The binder covers a largely helical surface of its target, a helix-turn-helix protein, where a hydrophobic patch is bordered by an arginine and a glutamate. The binder is a nanobody, and both chains are numbered sequentially, with no antibody numbering scheme. All structures and binding effects described here are computed by a prediction model, not measured in a laboratory.

Target: MGKFPERLRKLREERKMKRYILSQVCGLHSDAIRRYERGESEPDLASIIAIANFFEVSLDYLVGRADYR

Starting nanobody: EVQLVESGGGLVQPGGSLRLSCAASGFTLPNVVRAWFRQAPGKEREGVSGIITSDGSTYYADSVKGRFTISSDNAKNTVYLQMNSLRPEDTAVYYCARGAVLLGIRLSEEYYAYWGKGTLVTVSS

Co-folded model of the target and the binder:
């Protein structure tokens, strides 16, 4: 999960989305994205899948196992 | 990456018709919201219509109900906006957008992450 906070922030900022809106559209608690980007918590499997599906990127990209999406 | 491309804009006389298309490419989930927004000069971008691609459910802004019809061709990953009985007030750049299904069809732009570059519709004599 080492690159996850920075990749999440990059994806969100590329799309100009507010953190709480991204939480809502992914079905997460309203401050979840903020906490993930700050490294204060880690998503469970369902949460990280919802984020990957929203951005249509691979899980491997999102968690840092791959550099291409 | 998801890309959206609008086409079909142009100049039309009041009372006329146009059909806009929005082709999507890249990895695209089968169950999404596809929506049309428009922005007239000097105004905020406003939602026009949306469709849920999996079940065909639609929603329309009051200003276009009965005149505009949104539809989708899922095999072509394309949505359409059939615009009839056009008025000068419909003059705008029309954008298509794609968002998540979880919250239903929202006509507020903040819920959409993916946008096309727009196609101009001018309704004038």
């Amino acid at each position: 999960m080492g690159k996850f906070p920075e990749r999440l922030r990059k994806l969100r900022e590329e799309r100009k989305m507010k953190r709480y809106i991204l939480s809502q559209v992914c079905g997460l608690h309203s401050d979840a994205i903020r906490r993930y980007e700050r490294g204060e918590s880690e998503p469970d499997l369902a949460s990280i899948i919802a984020i990957a599906n929203f951005f249509e990127v691979s899980l491997d990209y999102l968690v840092g196992r791959a550099d291409y999406r | 990456e998801v890309q959206l491309v609008e086409s079909g804009g142009g100049l039309v006389q009041p009372g006329g018709s146009l059909r806009l298309s929005c082709a999507a490419s890249g990895f695209t989930l089968p169950n999404v919201v596809r929506a049309w927004f428009r922005q007239a000069p000097g105004k905020e971008r406003e939602g026009v219509s949306g469709i849920i691609t999996s079940d065909g459910s639609t929603y329309y802004a009051d200003s276009v109900k009965g005149r505009f019809t949104i539809s989708s061709d899922n095999a072509k990953n394309t949505v359409y906006l059939q615009m009839n009985s056009l008025r000068p007030e419909d003059t705008a750049v029309y954008y298509c957008a794609r968002g998540a299904v979880l919250l239903g069809i929202r006509l507020s732009e903040e819920y959409y992450a993916y946008w096309g570059k727009g196609t101009l519709v001018t309704v004038s004599s």

Initially, the nanobody's CDR3 lies across the target's Arg15, Met17, Ile21, Gln24, Val25, Phe54 and Phe55. CDR1, framework Val2 and CDR3's Arg98 gather around the target's Glu56. Substitutions are always in the nanobody, and each trial is compared with the working design, the best found up to that point.

## Trial 1: CDR3 positions 102, 103 and 110

L102W/L103F/E110M changes Leu102, which grazes the target from Gln24 to Gly27, Leu103, which rests on Gln24 and Val25, and Glu110, which lies against Ile21. The variant is predicted to bind far worse. The model cannot place it reliably, so there are no new contacts to read. Two added aromatic side chains may crowd the loop, but no single substitution can be blamed.

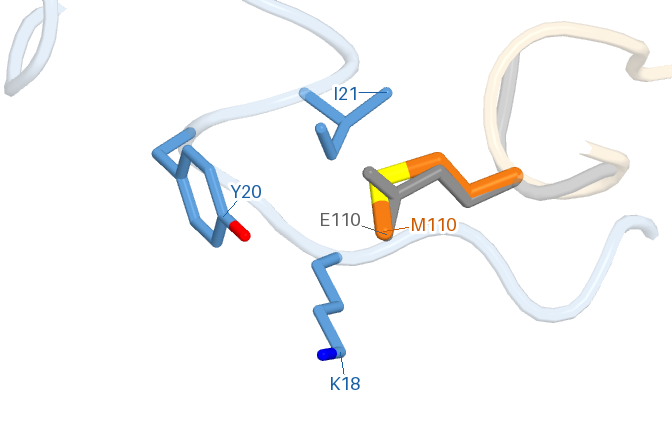
E110M beside target Lys18, Tyr20 and Ile21, overlaid on the earlier pose, with the old side chain gray, the new one orange and target residues blue. Each close-up shows one of several predicted models, with close polar atoms joined by dashes; the text goes by what most predictions agree on, which may be fewer bonds.

## Trial 2: Positions 28, 98 and 110

In T28K/R98H/E110M, Thr28 starts with a backbone hydrogen bond to the target's Glu56, Arg98 with a salt bridge to it, and Glu110 against Ile21. The combination is predicted to impair binding severely, and its pose is uncertain. Histidine is shorter than arginine and mostly neutral, so a lost salt bridge is a plausible cause.

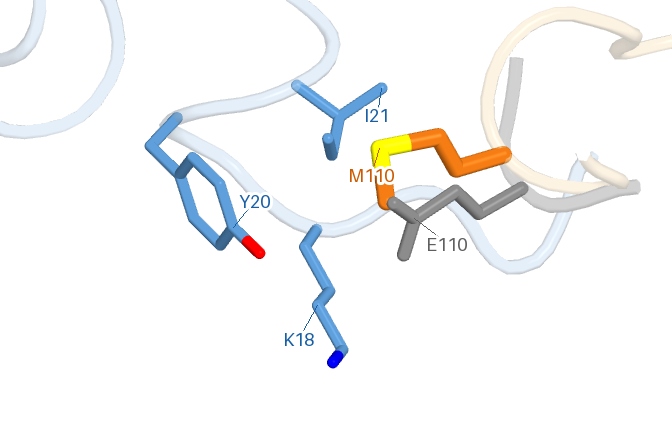
E110M near target Lys18, Tyr20 and Ile21, overlaid on the earlier pose.

## Trial 3: Positions 27, 113 and 114

F27L/A113G/Y114E alters Phe27, which leans on the target's Glu56, and two CDR3 neighbours. Ala113 touches Arg15, Met17 and Phe54, its backbone hydrogen-bonded to Arg15, while Tyr114 lies against Arg15 and hydrogen-bonds to the Phe55 backbone. This design is predicted to bind much worse. No dependable pose emerges, perhaps because removing both the methyl group and the ring strips this end of CDR3 of its packing.

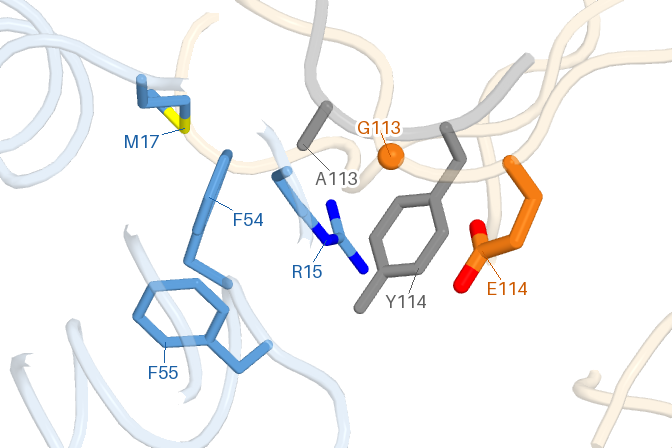
A113G and Y114E with target Arg15, Met17, Phe54 and Phe55.

## Trial 4: Positions 103 and 111

L103M/Y111T replaces Leu103, on the target's Gln24 and Val25, and Tyr111, on Ile21. The pair is predicted to impair binding greatly, leaving the docking unresolved. Small, polar threonine may cover the hydrophobic patch poorly, though flexible methionine could contribute to the loss.

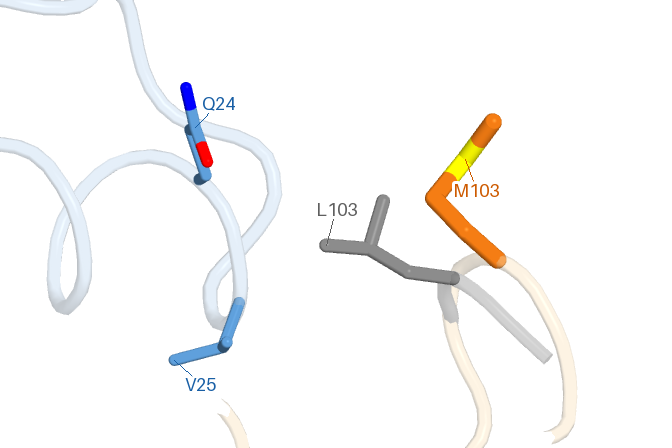
L103M with target Gln24 and Val25, overlaid on the earlier pose.

## Trial 5: Positions 98 and 113

R98V/A113G changes the arginine paired with the target's Glu56 and the alanine tucked against Arg15, Met17 and Phe54. The result is predicted to bind far worse and has no trustworthy pose. Valine cannot form a salt bridge, and glycine, although able to keep a backbone hydrogen bond, offers less surface and more flexibility. Either could be responsible.

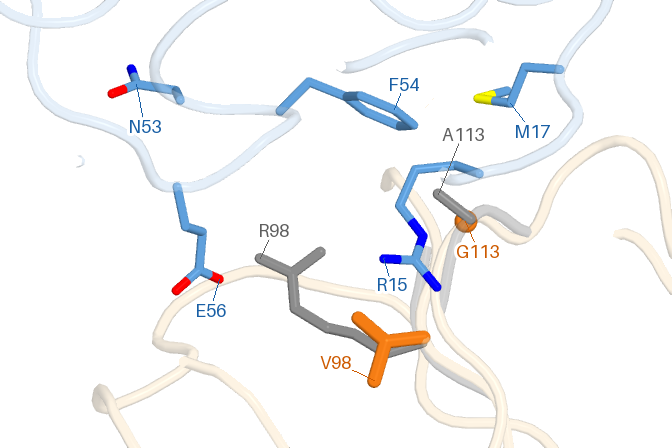
A113G and R98V with target Arg15, Met17, Asn53, Phe54 and Glu56, overlaid on the earlier pose.

## Trial 6: Positions 28 and 111

With T28Y/Y111V, the residues replaced are Thr28, whose backbone bonds to the target's Glu56, and Tyr111, which contacts Ile21. The variant is predicted to bind worse, though by less than the earlier ones. Its placement is again uncertain. Valine may be too short to stand in for tyrosine, or a ring at 28 may disturb CDR1.

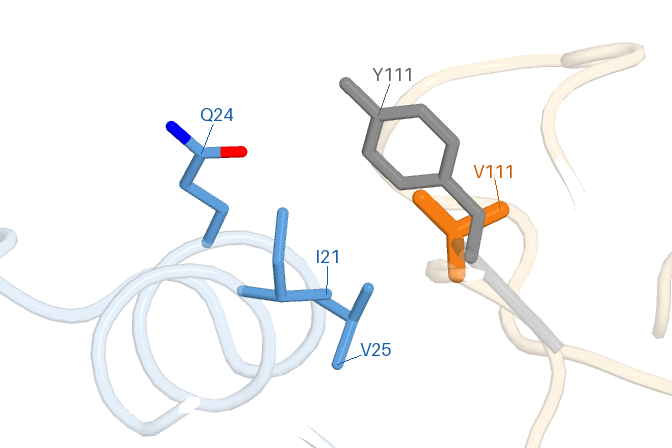
Y111V with target Ile21, Gln24 and Val25.

## Trial 7: Positions 29, 53 and 103

L29R/T53S/L103F spans all three CDRs. Leu29 touches the target's Asn53 and Glu56, with a backbone hydrogen bond to the latter. The nanobody's Thr53 has no persistent target contact, and Leu103 rests on Gln24 and Val25. Together the substitutions are predicted to improve binding greatly, and this becomes the working design.

Arg29 still lies against Asn53 and Glu56, here without the hydrogen bond, Ser53 stays clear of the target, and Phe103 covers Val25 and Gly27. Nearby, Leu102 meets the target's Cys26, Glu110 reaches Val25, and Tyr111 hydrogen-bonds to Gln24. Val2 and Thr28 lose their contacts with Glu56, as does Ala100 with Phe54. A better seating of CDR3 and added positive charge near Glu56 are both plausible explanations, although Arg29 shows no salt bridge. Phe103 also appeared in trial 1, so it does not guarantee a gain.

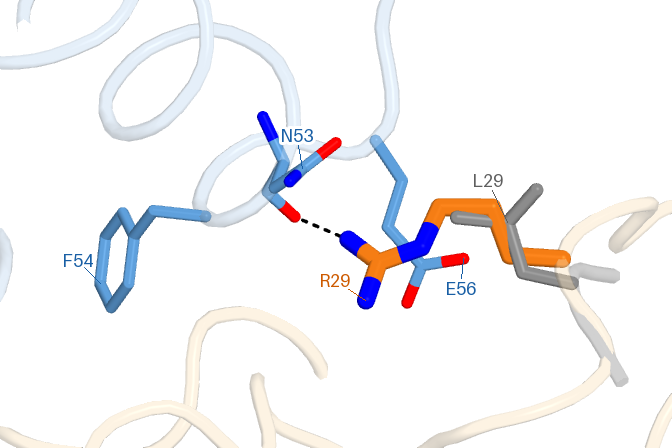
L29R with target Asn53, Phe54 and Glu56, the old binder overlaid on the new pose.

## Trial 8: Positions 102 and 111

L102F/Y111T changes Leu102, now against the target's Cys26, and Tyr111, which bonds to Gln24 and covers Val25. The pair is predicted to impair binding heavily, and the model finds no settled arrangement. An aromatic at 102 and threonine at 111 have each accompanied a large loss before, so crowding at one and thin coverage at the other both remain possible.

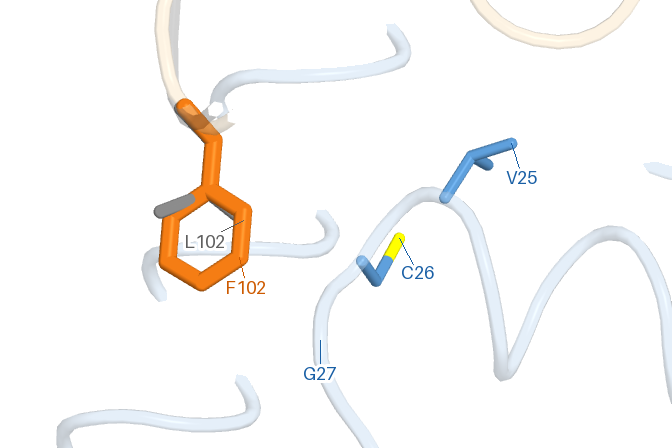
L102F with target Val25, Cys26 and Gly27, overlaid on the earlier pose.

## Trial 9: Positions 32 and 103

V32Y/F103L enlarges CDR1's Val32, which only brushes the target's Glu56, and returns Phe103, on Val25 and Gly27, to leucine. This variant is predicted to bind far worse.

Tyr32 finds no lasting partner, and Leu103 settles on Gln24 and Val25. Several starting contacts return: Thr28 with the target's Glu56, Ala100 with Phe54 and Tyr111 with Ile21. Meanwhile Arg98 loses its packing against Glu56, Leu102 leaves Cys26 and Glu110 leaves Val25. The interface seems to slip back toward its original arrangement, and either substitution could drive that.

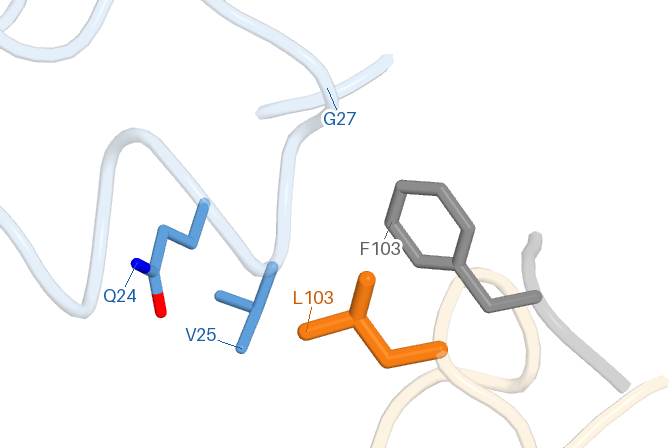
F103L with target Gln24, Val25 and Gly27.

## Trial 10: Positions 27 and 111

F27N/Y111I removes two rings, Phe27 from the target's Glu56 and Tyr111 from Val25 and its hydrogen bond with Gln24. The change is predicted to improve binding, and both substitutions are carried into the working design.

Asn27 only skims Glu56, while Ile111 keeps the Val25 contact without the hydrogen bond. The nanobody's N-terminus joins in: Val2 returns to Glu56, and Glu1 forms a salt bridge with the target's Arg69, though it also approaches the like-charged Glu14. Arg98 keeps its salt bridge but loses packing against Glu56, Leu102 draws back from Cys26, and Phe103 leaves Gly27. Isoleucine suits a nonpolar partner like Val25, and the smaller Asn27 may make room for the N-terminus, but their contributions cannot be separated.

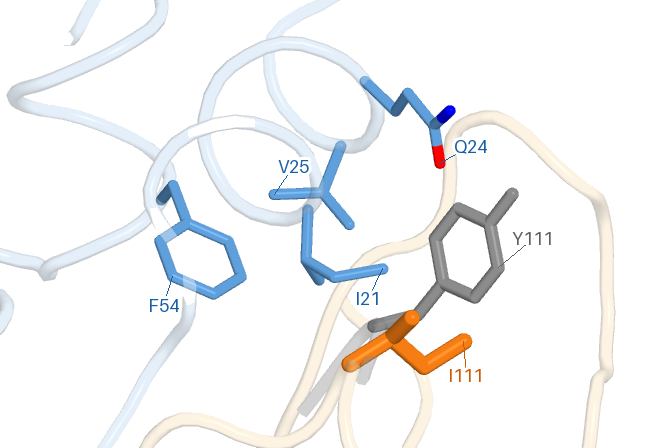
Y111I with target Ile21, Gln24, Val25 and Phe54.

## Trial 11: Positions 111 and 113

I111F/A113G acts on Ile111, against the target's Val25, and Ala113, which touches Phe54 and bonds through its backbone to Arg15. The design is predicted to bind much worse and cannot be docked with confidence. The similarly sized tyrosine was accommodated at 111, so suspicion falls more on Gly113, which has accompanied a large loss each time.

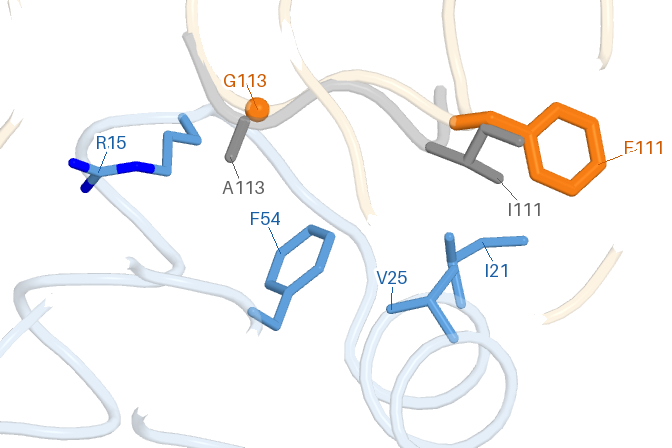
I111F and A113G with target Arg15, Ile21, Val25 and Phe54, overlaid on the earlier pose.

## Trial 12: Positions 110 and 113

E110V/A113Y replaces Glu110, beside the target's Ile21, and Ala113, between Arg15 and Phe54. These substitutions are predicted to impair binding sharply, with no reliable pose. Tyrosine may not fit where a methyl group sits, although losing the Glu110 charge could also matter.

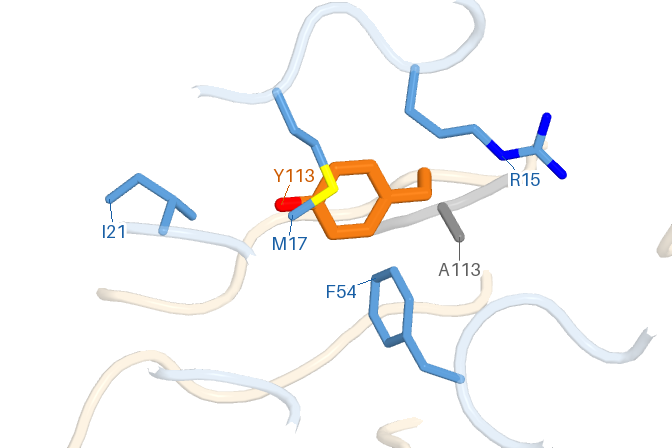
A113Y with target Arg15, Met17, Ile21 and Phe54.

## Trial 13: Positions 98, 100 and 103

R98H/A100I/F103T changes Arg98, salt-bridged to the target's Glu56, Ala100, now against Val25 and Phe54, and Phe103, now on Gln24 and Val25. The variant is predicted to bind far worse, and its position is undetermined. A lost charge pair, crowding at 100 and reduced hydrophobic cover at 103 are all reasonable suspects.

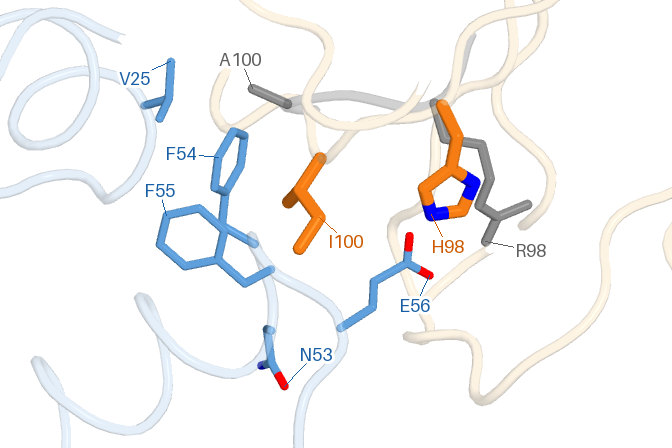
A100I and R98H with target Val25, Asn53, Phe54, Phe55 and Glu56, overlaid on the earlier pose.

## Trial 14: Positions 99, 103 and 111

In G99S/F103I/I111F, Gly99 begins in marginal contact with the target's Phe54, Phe103 on Gln24 and Val25, and Ile111 on Val25. The set is predicted to impair binding strongly. Without a credible pose, contacts cannot explain why. Serine might restrict a backbone shape that glycine allows, and the recurrence of Phe111 keeps it under suspicion too.

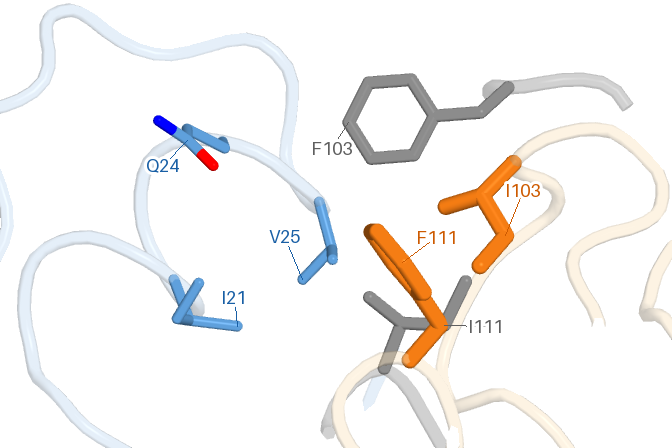
I111F and F103I with target Ile21, Gln24 and Val25, overlaid on the earlier pose.

## Trial 15: Positions 102 and 103

L102I/F103L exchanges Leu102, lightly touching the target from Gln24 to Gly27, and Phe103, on Gln24 and Val25. The variant is predicted to bind about as well, and the working design is unchanged.

Ile102 rests against Val25, Leu103 keeps the partners of Phe103, and Arg98 regains its packing against the target's Glu56. A ring at 103 thus seems dispensable here. That points toward Tyr32 as the problem in trial 9, although the backgrounds differ and Ile102 may be compensating.

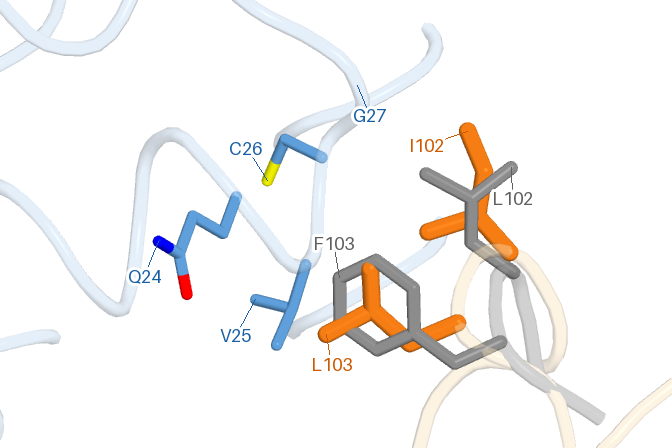
L102I and F103L with target Gln24, Val25, Cys26 and Gly27.

## Trial 16: Positions 99 and 113

G99F/A113L enlarges Gly99, at the edge of the target's Phe54, and Ala113, which touches that ring and bonds to Arg15. The pair is predicted to impair binding severely, and no clear pose results. The nanobody probably approaches Phe54 too closely to admit this much bulk.

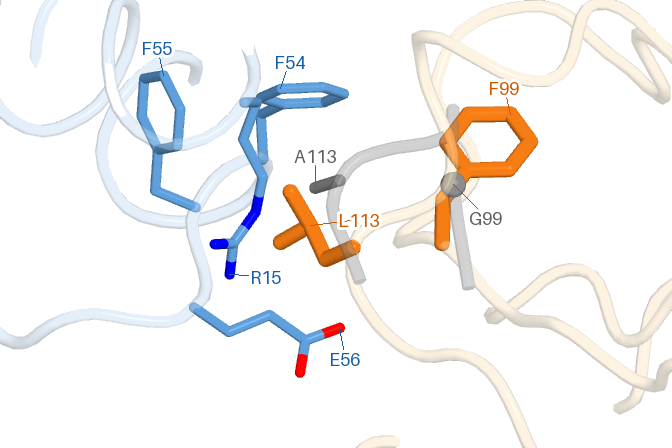
A113L and G99F with target Arg15, Phe54, Phe55 and Glu56.

## Trial 17: Positions 53 and 103

S53T/F103G reverts the nanobody's Ser53, which has no regular target contact, and removes the side chain of Phe103 from the target's Gln24 and Val25. The design is predicted to bind far worse, with its docking uncertain. Since the starting design accommodated Thr53, the likelier cause is glycine uncovering Val25 and loosening CDR3.

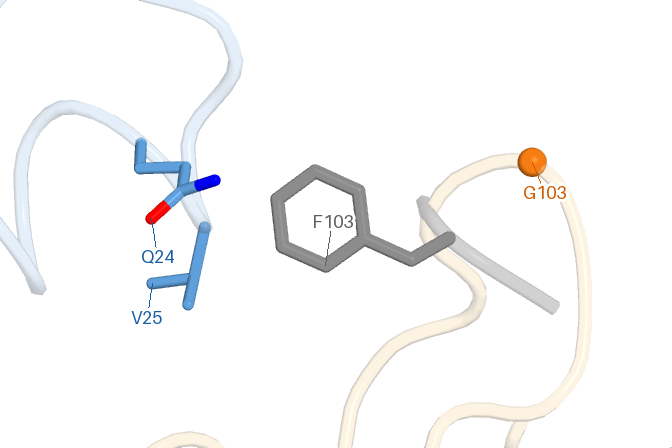
F103G with target Gln24 and Val25.

## The resulting design

The best design overall comes from trial 10 and carries F27N/L29R/T53S/L103F/Y111I. It is predicted to bind far better than the start, with a confidently modelled interface.

Final nanobody: EVQLVESGGGLVQPGGSLRLSCAASGNTRPNVVRAWFRQAPGKEREGVSGIISSDGSTYYADSVKGRFTISSDNAKNTVYLQMNSLRPEDTAVYYCARGAVLFGIRLSEEIYAYWGKGTLVTVSS

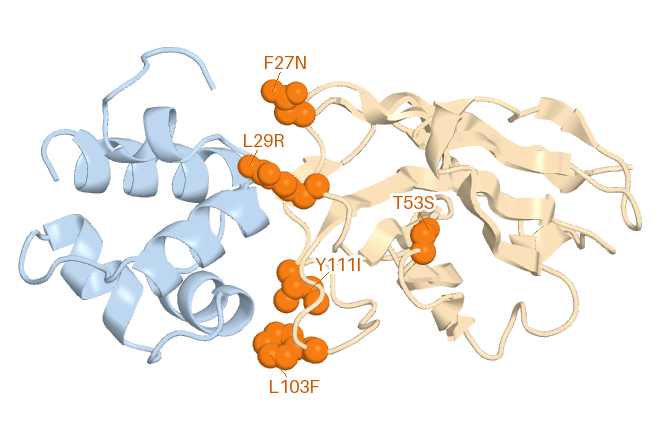
The whole final complex, with the target pale blue, the nanobody pale orange and side chains that differ from the start as orange spheres.

## What this target wants

No substitution was tested alone, so these preferences are inferred from combinations. The predictions favor hydrophobic cover for the target's Val25, supplied by the nanobody's Ala100, phenylalanine or leucine at 103, and isoleucine at 111, with Glu110 alongside against Ile21. Near the target's Phe54 they favor small residues: Gly99, Ala100 and especially Ala113, whose backbone bonds to Arg15. Tyr114 completes that edge, hydrogen-bonding to Arg15 and the Phe55 backbone.

Around the target's Glu56, the predictions favor the Arg98 salt bridge, supported by Val2 and by Arg29, which in the final model lies against Glu56 and bonds to it through the backbone. The smaller, polar Asn27 is accepted nearby. The nanobody's Glu1 pairs with the target's Arg15 and Arg69, despite the proximity of Glu14.

The choices to avoid, each seen only alongside predicted losses, are replacing Arg98 or Glu110, shrinking or enlarging Ala113, adding bulk at 32, 99 or 100, placing an aromatic at 102, and putting glycine or threonine at 103 or threonine, valine or phenylalanine at 111.